Q: The target is an ADP-ribosylglycohydrolase family protein from Paenibacillus alginolyticus: MAWREASNSHVKNGIYGEMCVSAMMAAAAVTADIETIVIAGLTEIPEKSRLAEDIYRIIAWKKETISWEDAIDRIHQQYDEESPLHWCHTNANAMIVALGFLFEINP

The starting binder is a nanobody: EVQLVESGGGQVETGGSLRLSCQASGSRSPILLMAWFRQRPGKEREFVATILDYNGLTTYGSSVKGRFTISRDNAKSTVYLQMNSLKPEDTAVYYCYALEGYSNSWGQGTQVTVSS

A: All structures and binding effects here are computed, and would need confirming by experiment.

Q: Numbering each chain sequentially, the first mutant combines p.Leu32Ile in CDR1 with p.Gly101Ser in CDR3. Binder Leu32 rests on target Ile96, while Gly101 grazes target Trp68, Phe103 and Glu104. Is predicted binding lower or higher?

A: Much lower. No reliable bound structure emerges, and this pairing cannot show which replacement is responsible.

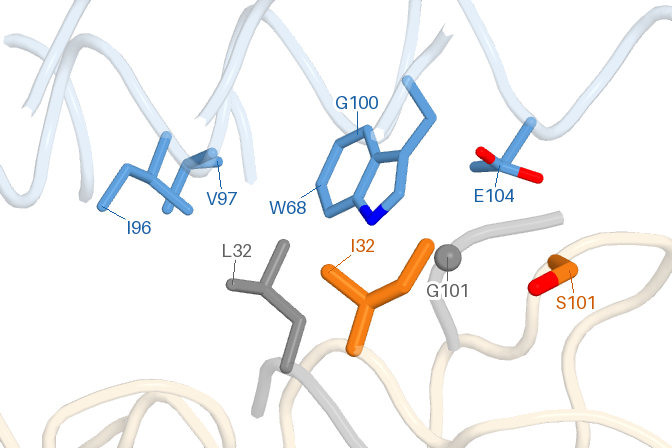
Replacements p.Leu32Ile and p.Gly101Ser near target Trp68, Ile96 and Glu104, with old side chains gray, new ones orange and target residues blue. In every panel, a dashed line is a polar contact in that particular model; the text counts only contacts that most of the models share.

Q: Does p.Gly101Ser alone push the expected affinity up or down?

A: Sharply down, again without a dependable pose. A small polar group may be unwelcome beside target Trp68. The starting design remains the incumbent.

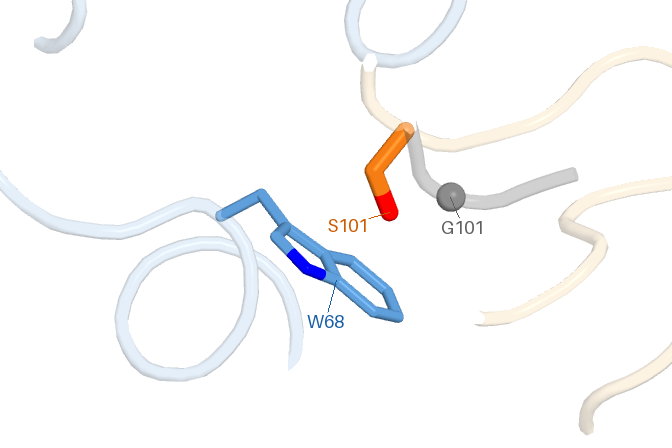
Replacement p.Gly101Ser beside target Trp68.

Q: Binder Asn104 in CDR3 hydrogen-bonds to target Glu104. How does p.Asn104Ser affect the computed favourability of binding?

A: It goes up, and this mutant becomes the incumbent. Serine keeps a hydrogen bond to target Glu104 and adds one involving the backbone. Binder Tyr102 also gains packing and a backbone-to-backbone bond with target Ile105, so the shorter side chain may let CDR3 settle closer.

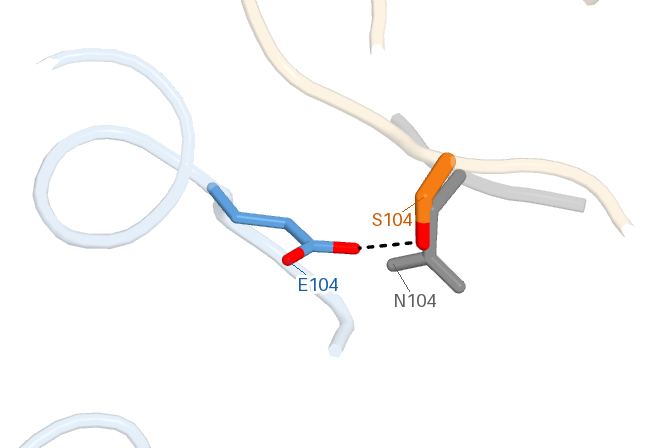
Replacement p.Asn104Ser beside target Glu104.

Q: Binder Pro30 in CDR1 lies against target Trp68. Does p.Pro30Asn retain, exceed or fall short of the incumbent's predicted binding?

A: It falls far short, and its placement is uncertain. Proline probably supplies a nonpolar surface and a loop rigidity that asparagine lacks.

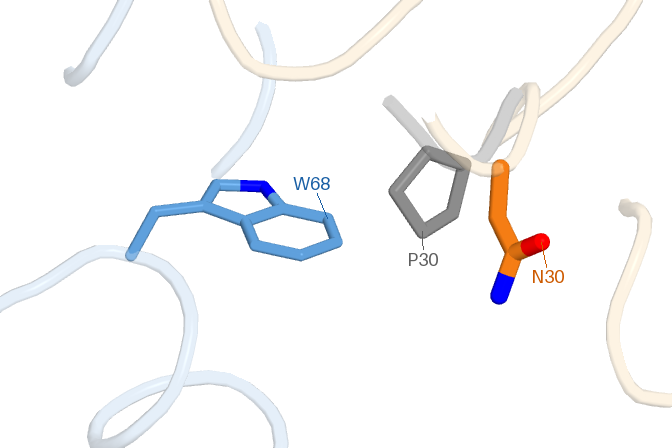
Replacement p.Pro30Asn, overlaid on the earlier pose, with target Trp68.

Q: Binder Leu57 in CDR2 touches target His89, Thr90 and Asn93. Is modelled binding lower or higher after p.Leu57Arg?

A: Far lower, with no convincing complex. A long, charged side chain may be hard to accommodate where leucine packs.

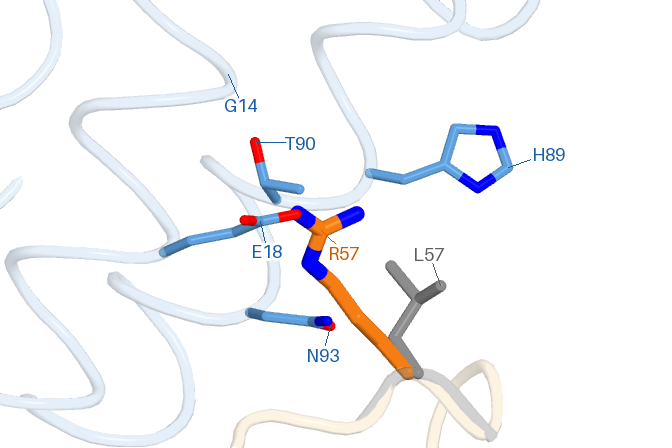
Replacement p.Leu57Arg, overlaid on the earlier pose, with target Glu18, His89, Thr90 and Asn93.

Q: Suppose p.Leu57Arg comes with p.Leu32Ile, at the contact with target Ile96. Does predicted affinity move up or down?

A: Steeply down, leaving no trustworthy contacts to inspect. The arginine causes a large drop on its own, so this says little about the isoleucine.

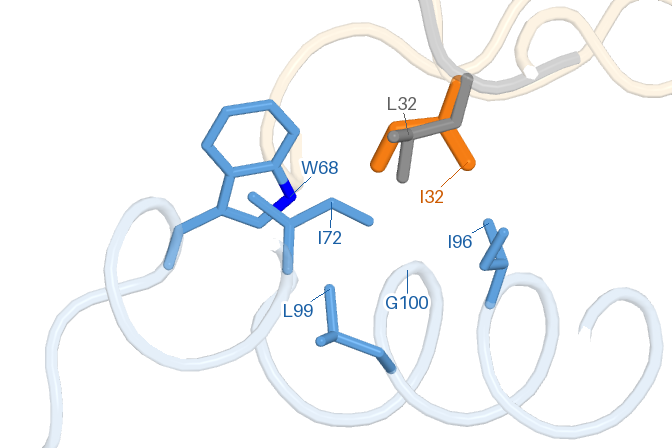
Replacement p.Leu32Ile, overlaid on the earlier pose, with target Trp68, Ile96 and Gly100.

Q: Binder Leu99 in CDR3 sits against target Gly100, Phe101 and Glu104. What does p.Leu99Ser do to the computed favourability of binding?

A: It drops greatly, and the binder finds no clear position. Serine is probably too small and polar to cover the patch around target Phe101.

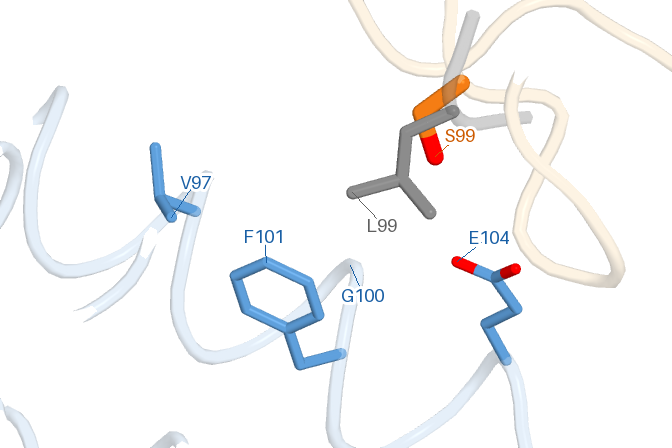
Replacement p.Leu99Ser with target Val97, Gly100, Phe101 and Glu104.

Q: Next come p.Arg28Thr and p.Leu57Lys. Binder Arg28 in CDR1 has no lasting target contact, whereas Leu57 meets target His89, Thr90 and Asn93. Does this mutant match, beat or trail the incumbent's expected binding?

A: It trails badly, with no settled pose. Lysine echoes the earlier arginine, making positive charge at 57 the likely cause, though p.Arg28Thr may contribute.

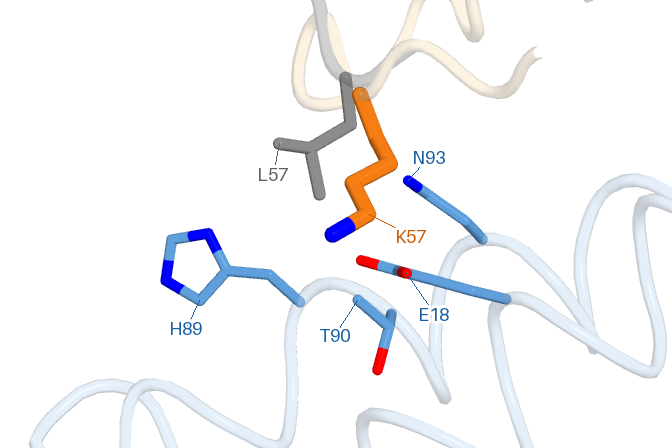
Replacement p.Leu57Lys, overlaid on the earlier pose, with target Glu18, His89, Thr90 and Asn93.

Q: Binder Gly101 brushes target Trp68, and binder Ser104 hydrogen-bonds to target Glu104. Is predicted binding lower or higher with p.Gly101Asp and p.Ser104Lys?

A: Much lower, and the complex is unresolved. Aspartate may be too polar for its aromatic neighbour, or lysine may disrupt the serine's bonds despite complementing the glutamate's charge.

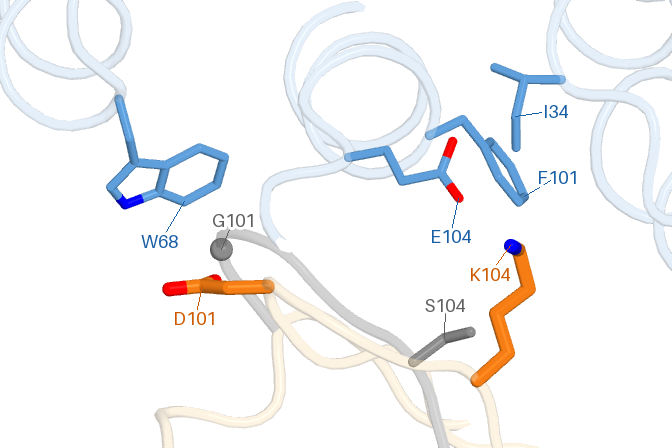
Replacements p.Gly101Asp and p.Ser104Lys with target Trp68, Phe101 and Glu104.

Q: At that same light contact with target Trp68, does p.Gly101Ile push modelled affinity up or down?

A: Neither direction, it seems, so the incumbent stays. Isoleucine packs against target Trp68, but binder Tyr102 loses hydrogen bonds to the backbone of target Trp68 and Ile105, and binder Tyr54 leaves target Tyr79. Gains and losses may cancel. Since a bulky residue fits, serine's trouble here looks more like polarity than size.

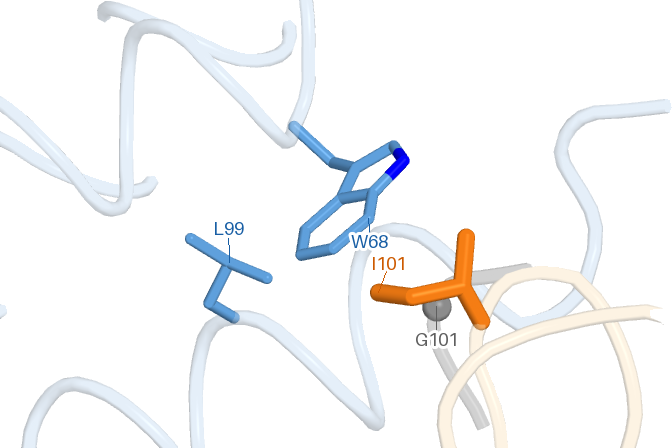
Replacement p.Gly101Ile with target Trp68 and Leu99.

Q: Binder Ser103 in CDR3 only skims target Glu104. How is the predicted favourability of binding affected by p.Ser103Arg?

A: It goes far down. A salt bridge might seem plausible, but no credible pose appears, and the contacts do not explain the loss.

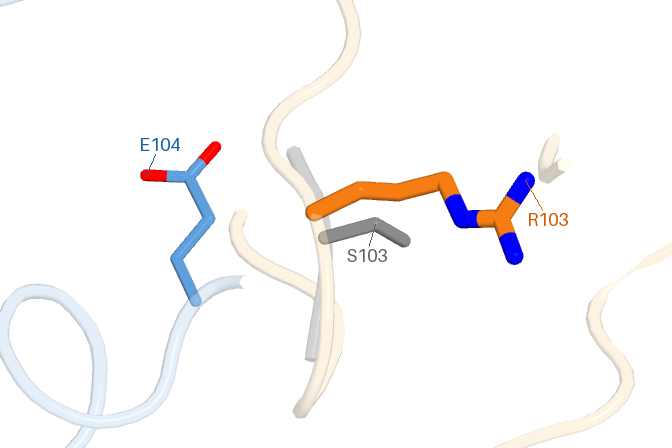
Replacement p.Ser103Arg beside target Glu104.

Q: Binder Leu52 in CDR2 nestles against target Asn93, Ile96 and Val97. Does p.Leu52Asn retain, exceed or fall short of the incumbent's computed binding?

A: It falls short by a wide margin and cannot be placed reliably. Asparagine is close to leucine in size, which suggests that this patch needs a nonpolar partner.

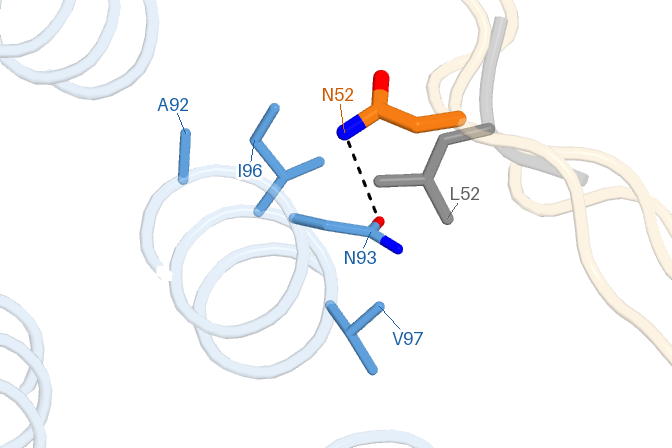
Replacement p.Leu52Asn with target Asn93, Ile96 and Val97.

Q: With binder Leu32 on target Ile96 and binder Ser103 just reaching target Glu104, is predicted binding lower or higher after p.Leu32Ile plus p.Ser103Tyr?

A: Higher, and both replacements join Ser104 in the new incumbent. Binder Ile32 packs against target Trp68, Gly100 and Ile105, while binder Tyr103 both hydrogen-bonds to target Glu104 and lies against it.

Elsewhere, binder Pro30 shifts from target Trp68 to Ile105, Phe47 reaches target Ser22, and Tyr102 gains a backbone bond with target Gly100. Binder Leu52 and Tyr54 lose contact with target Ile96 and His76, respectively. CDR1 and CDR3 may now fit better around the target's terminal loop, but neither replacement can take sole credit.

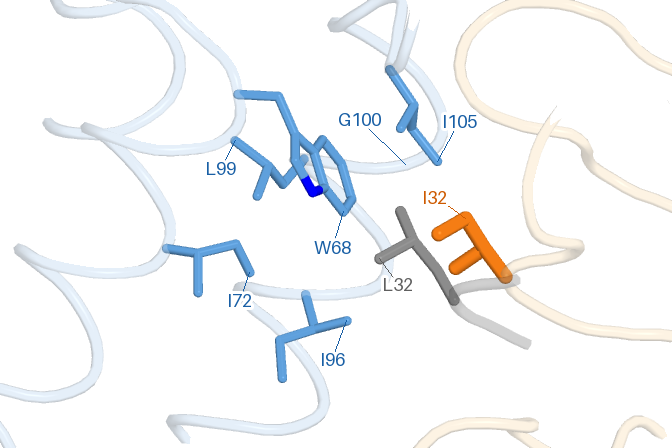
Replacement p.Leu32Ile with target Trp68, Ile96, Gly100 and Ile105.

Q: Does p.Ile32Val, trimming the side chain that meets target Trp68, Gly100 and Ile105, send expected affinity up or down?

A: Far down, with no well-defined complex. Valine is just one carbon smaller, so the isoleucine's full reach seems to matter.

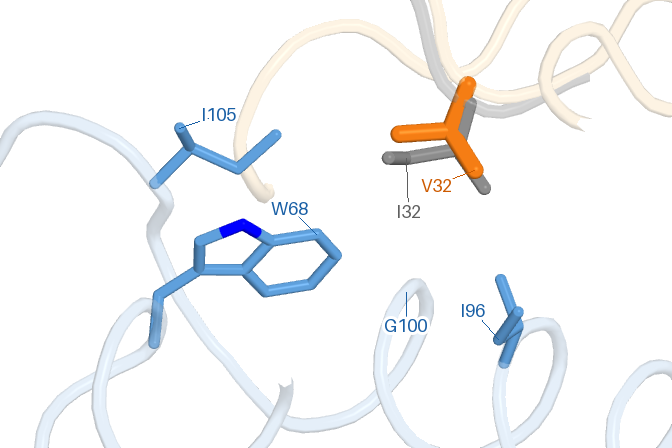
Replacement p.Ile32Val, overlaid on the earlier pose, with target Trp68, Gly100 and Ile105.

Q: Now p.Ile32Thr alters that same contact, together with p.Arg28Gln, where the arginine grazes target Asn106. How does the computed favourability of binding respond?

A: It declines steeply, and the pose is uncertain. Threonine is as short as valine and also polar, which could suffice, although the effect of p.Arg28Gln is not isolated.

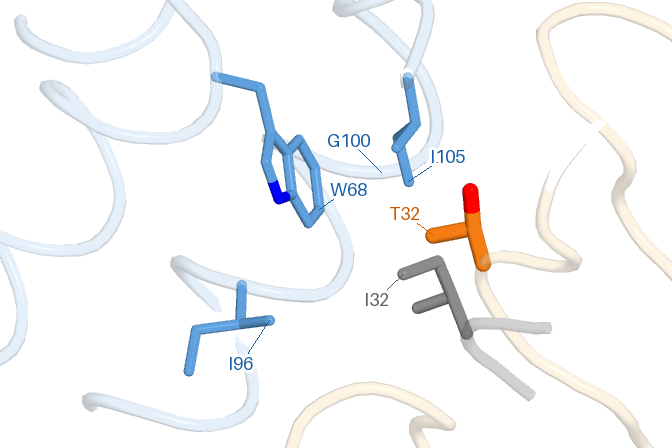
Replacement p.Ile32Thr with target Trp68, Gly100 and Ile105.

Q: Binder Tyr102 makes backbone bonds with target Gly100 and Phe103. It and binder Tyr103 both press on target Glu104, which Tyr103 also hydrogen-bonds. Does p.Tyr102Asn with p.Tyr103Thr keep, surpass or fall below the incumbent's predicted binding?

A: It falls far below. Binder Asn102 still touches target Glu104 but lacks the backbone bonds, and Thr103 makes no persistent contact. Binder Glu44 leaves target Val30, and binder Arg45 and Asn55 lose hydrogen bonds to target Ala29 and Asn93. New packing on target Ala29, His76 and Ile96 does not compensate. One or both rings probably hold CDR3 in its bonding shape.

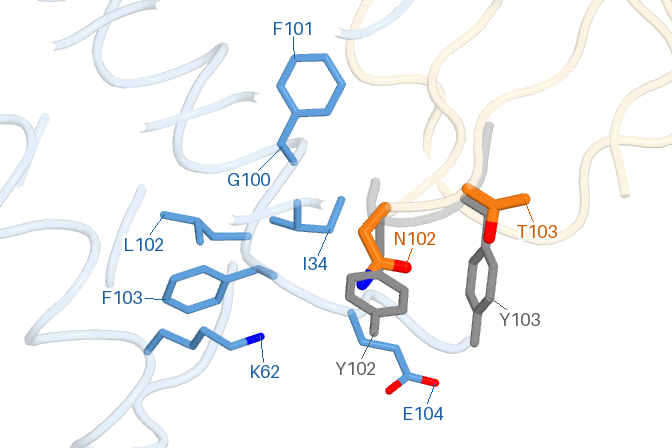
Replacements p.Tyr102Asn and p.Tyr103Thr with target Gly100, Phe103 and Glu104.

Q: Binder Leu57 now rests on target Asn93, and binder Glu100 in CDR3 brushes target Ile105. Is modelled binding lower or higher after p.Leu57Phe and p.Glu100Asp?

A: Neither; it is essentially the same, and the incumbent stays. Phenylalanine spreads over target Glu18, Val21 and Asn93, while aspartate skims target Gly100. Binder Thr59 gains a hydrogen bond to target Glu18, and Pro30 and Tyr54 return to target Trp68 and His76. However, binder Ile32 loses target Gly100 and Ile105, which may offset those gains.

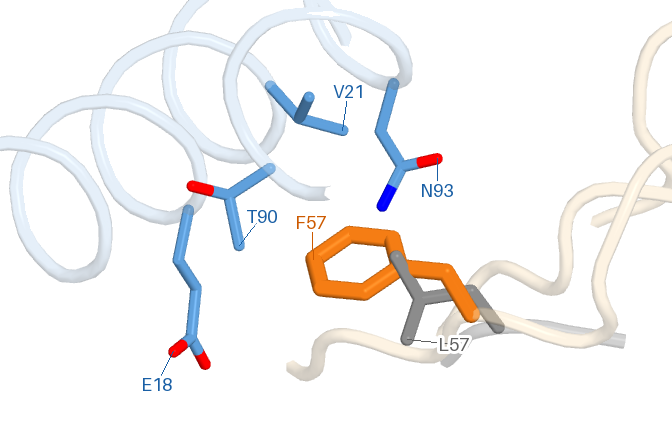
Replacement p.Leu57Phe with target Glu18, Val21 and Asn93.

Q: Does p.Leu57Lys alone, at the contact with target Asn93, push predicted affinity up or down?

A: Heavily down, with no secure pose. Lysine by itself behaves like arginine, supporting the inference that this site prefers a hydrophobic side chain to a positive one.

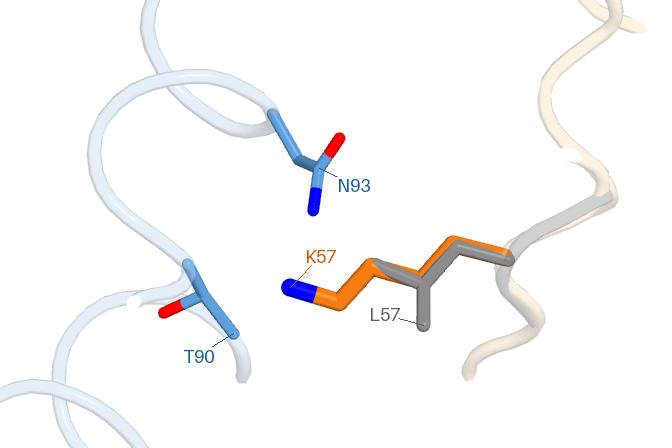
Replacement p.Leu57Lys, overlaid on the earlier pose, with target Thr90 and Asn93.

Q: Which design comes out best overall?

A: The one carrying p.Leu32Ile, p.Ser103Tyr and p.Asn104Ser. Its predicted binding is far better than the starting design's, with moderate confidence in the modelled interface. Its sequence is: EVQLVESGGGQVETGGSLRLSCQASGSRSPIILMAWFRQRPGKEREFVATILDYNGLTTYGSSVKGRFTISRDNAKSTVYLQMNSLKPEDTAVYYCYALEGYYSSWGQGTQVTVSS

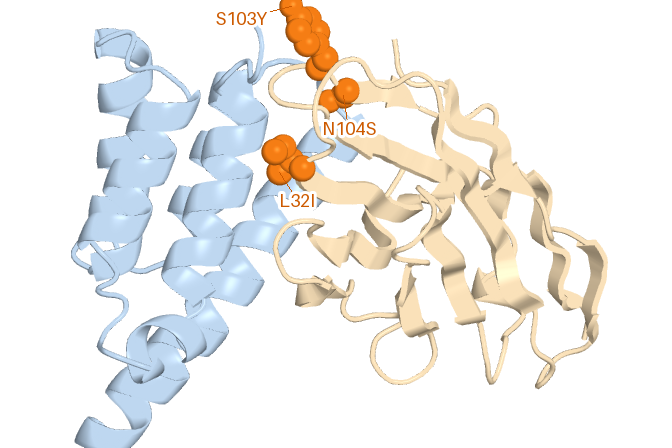
The final complex, with the target pale blue, the binder pale orange and side chains that differ from the start as orange spheres.

Q: What does this target want from a binder?

A: The predictions favor hydrophobic packing on its helices and hydrogen bonds along its terminal loop. On the binder, that means leucine at 52 and 99, facing target Val97 and Phe101, and leucine or possibly phenylalanine at 57. They favor proline at 30, serine at 104, and isoleucine at 32 together with tyrosines at 102 and 103, whose rings meet target Glu104. Binder position 101 accepts glycine or isoleucine.

Binder Leu33, Phe37, Phe47, Thr50 and Tyr97 also surround target Met25, and binder Lys65 forms a salt bridge with target Glu18, though no mutant tests these positions.

The predictions argue against shortening binder Ile32, placing polar residues at 30, 52, 99 or 101, introducing positive charge at 57 or 103, and replacing the paired tyrosines with small polar residues.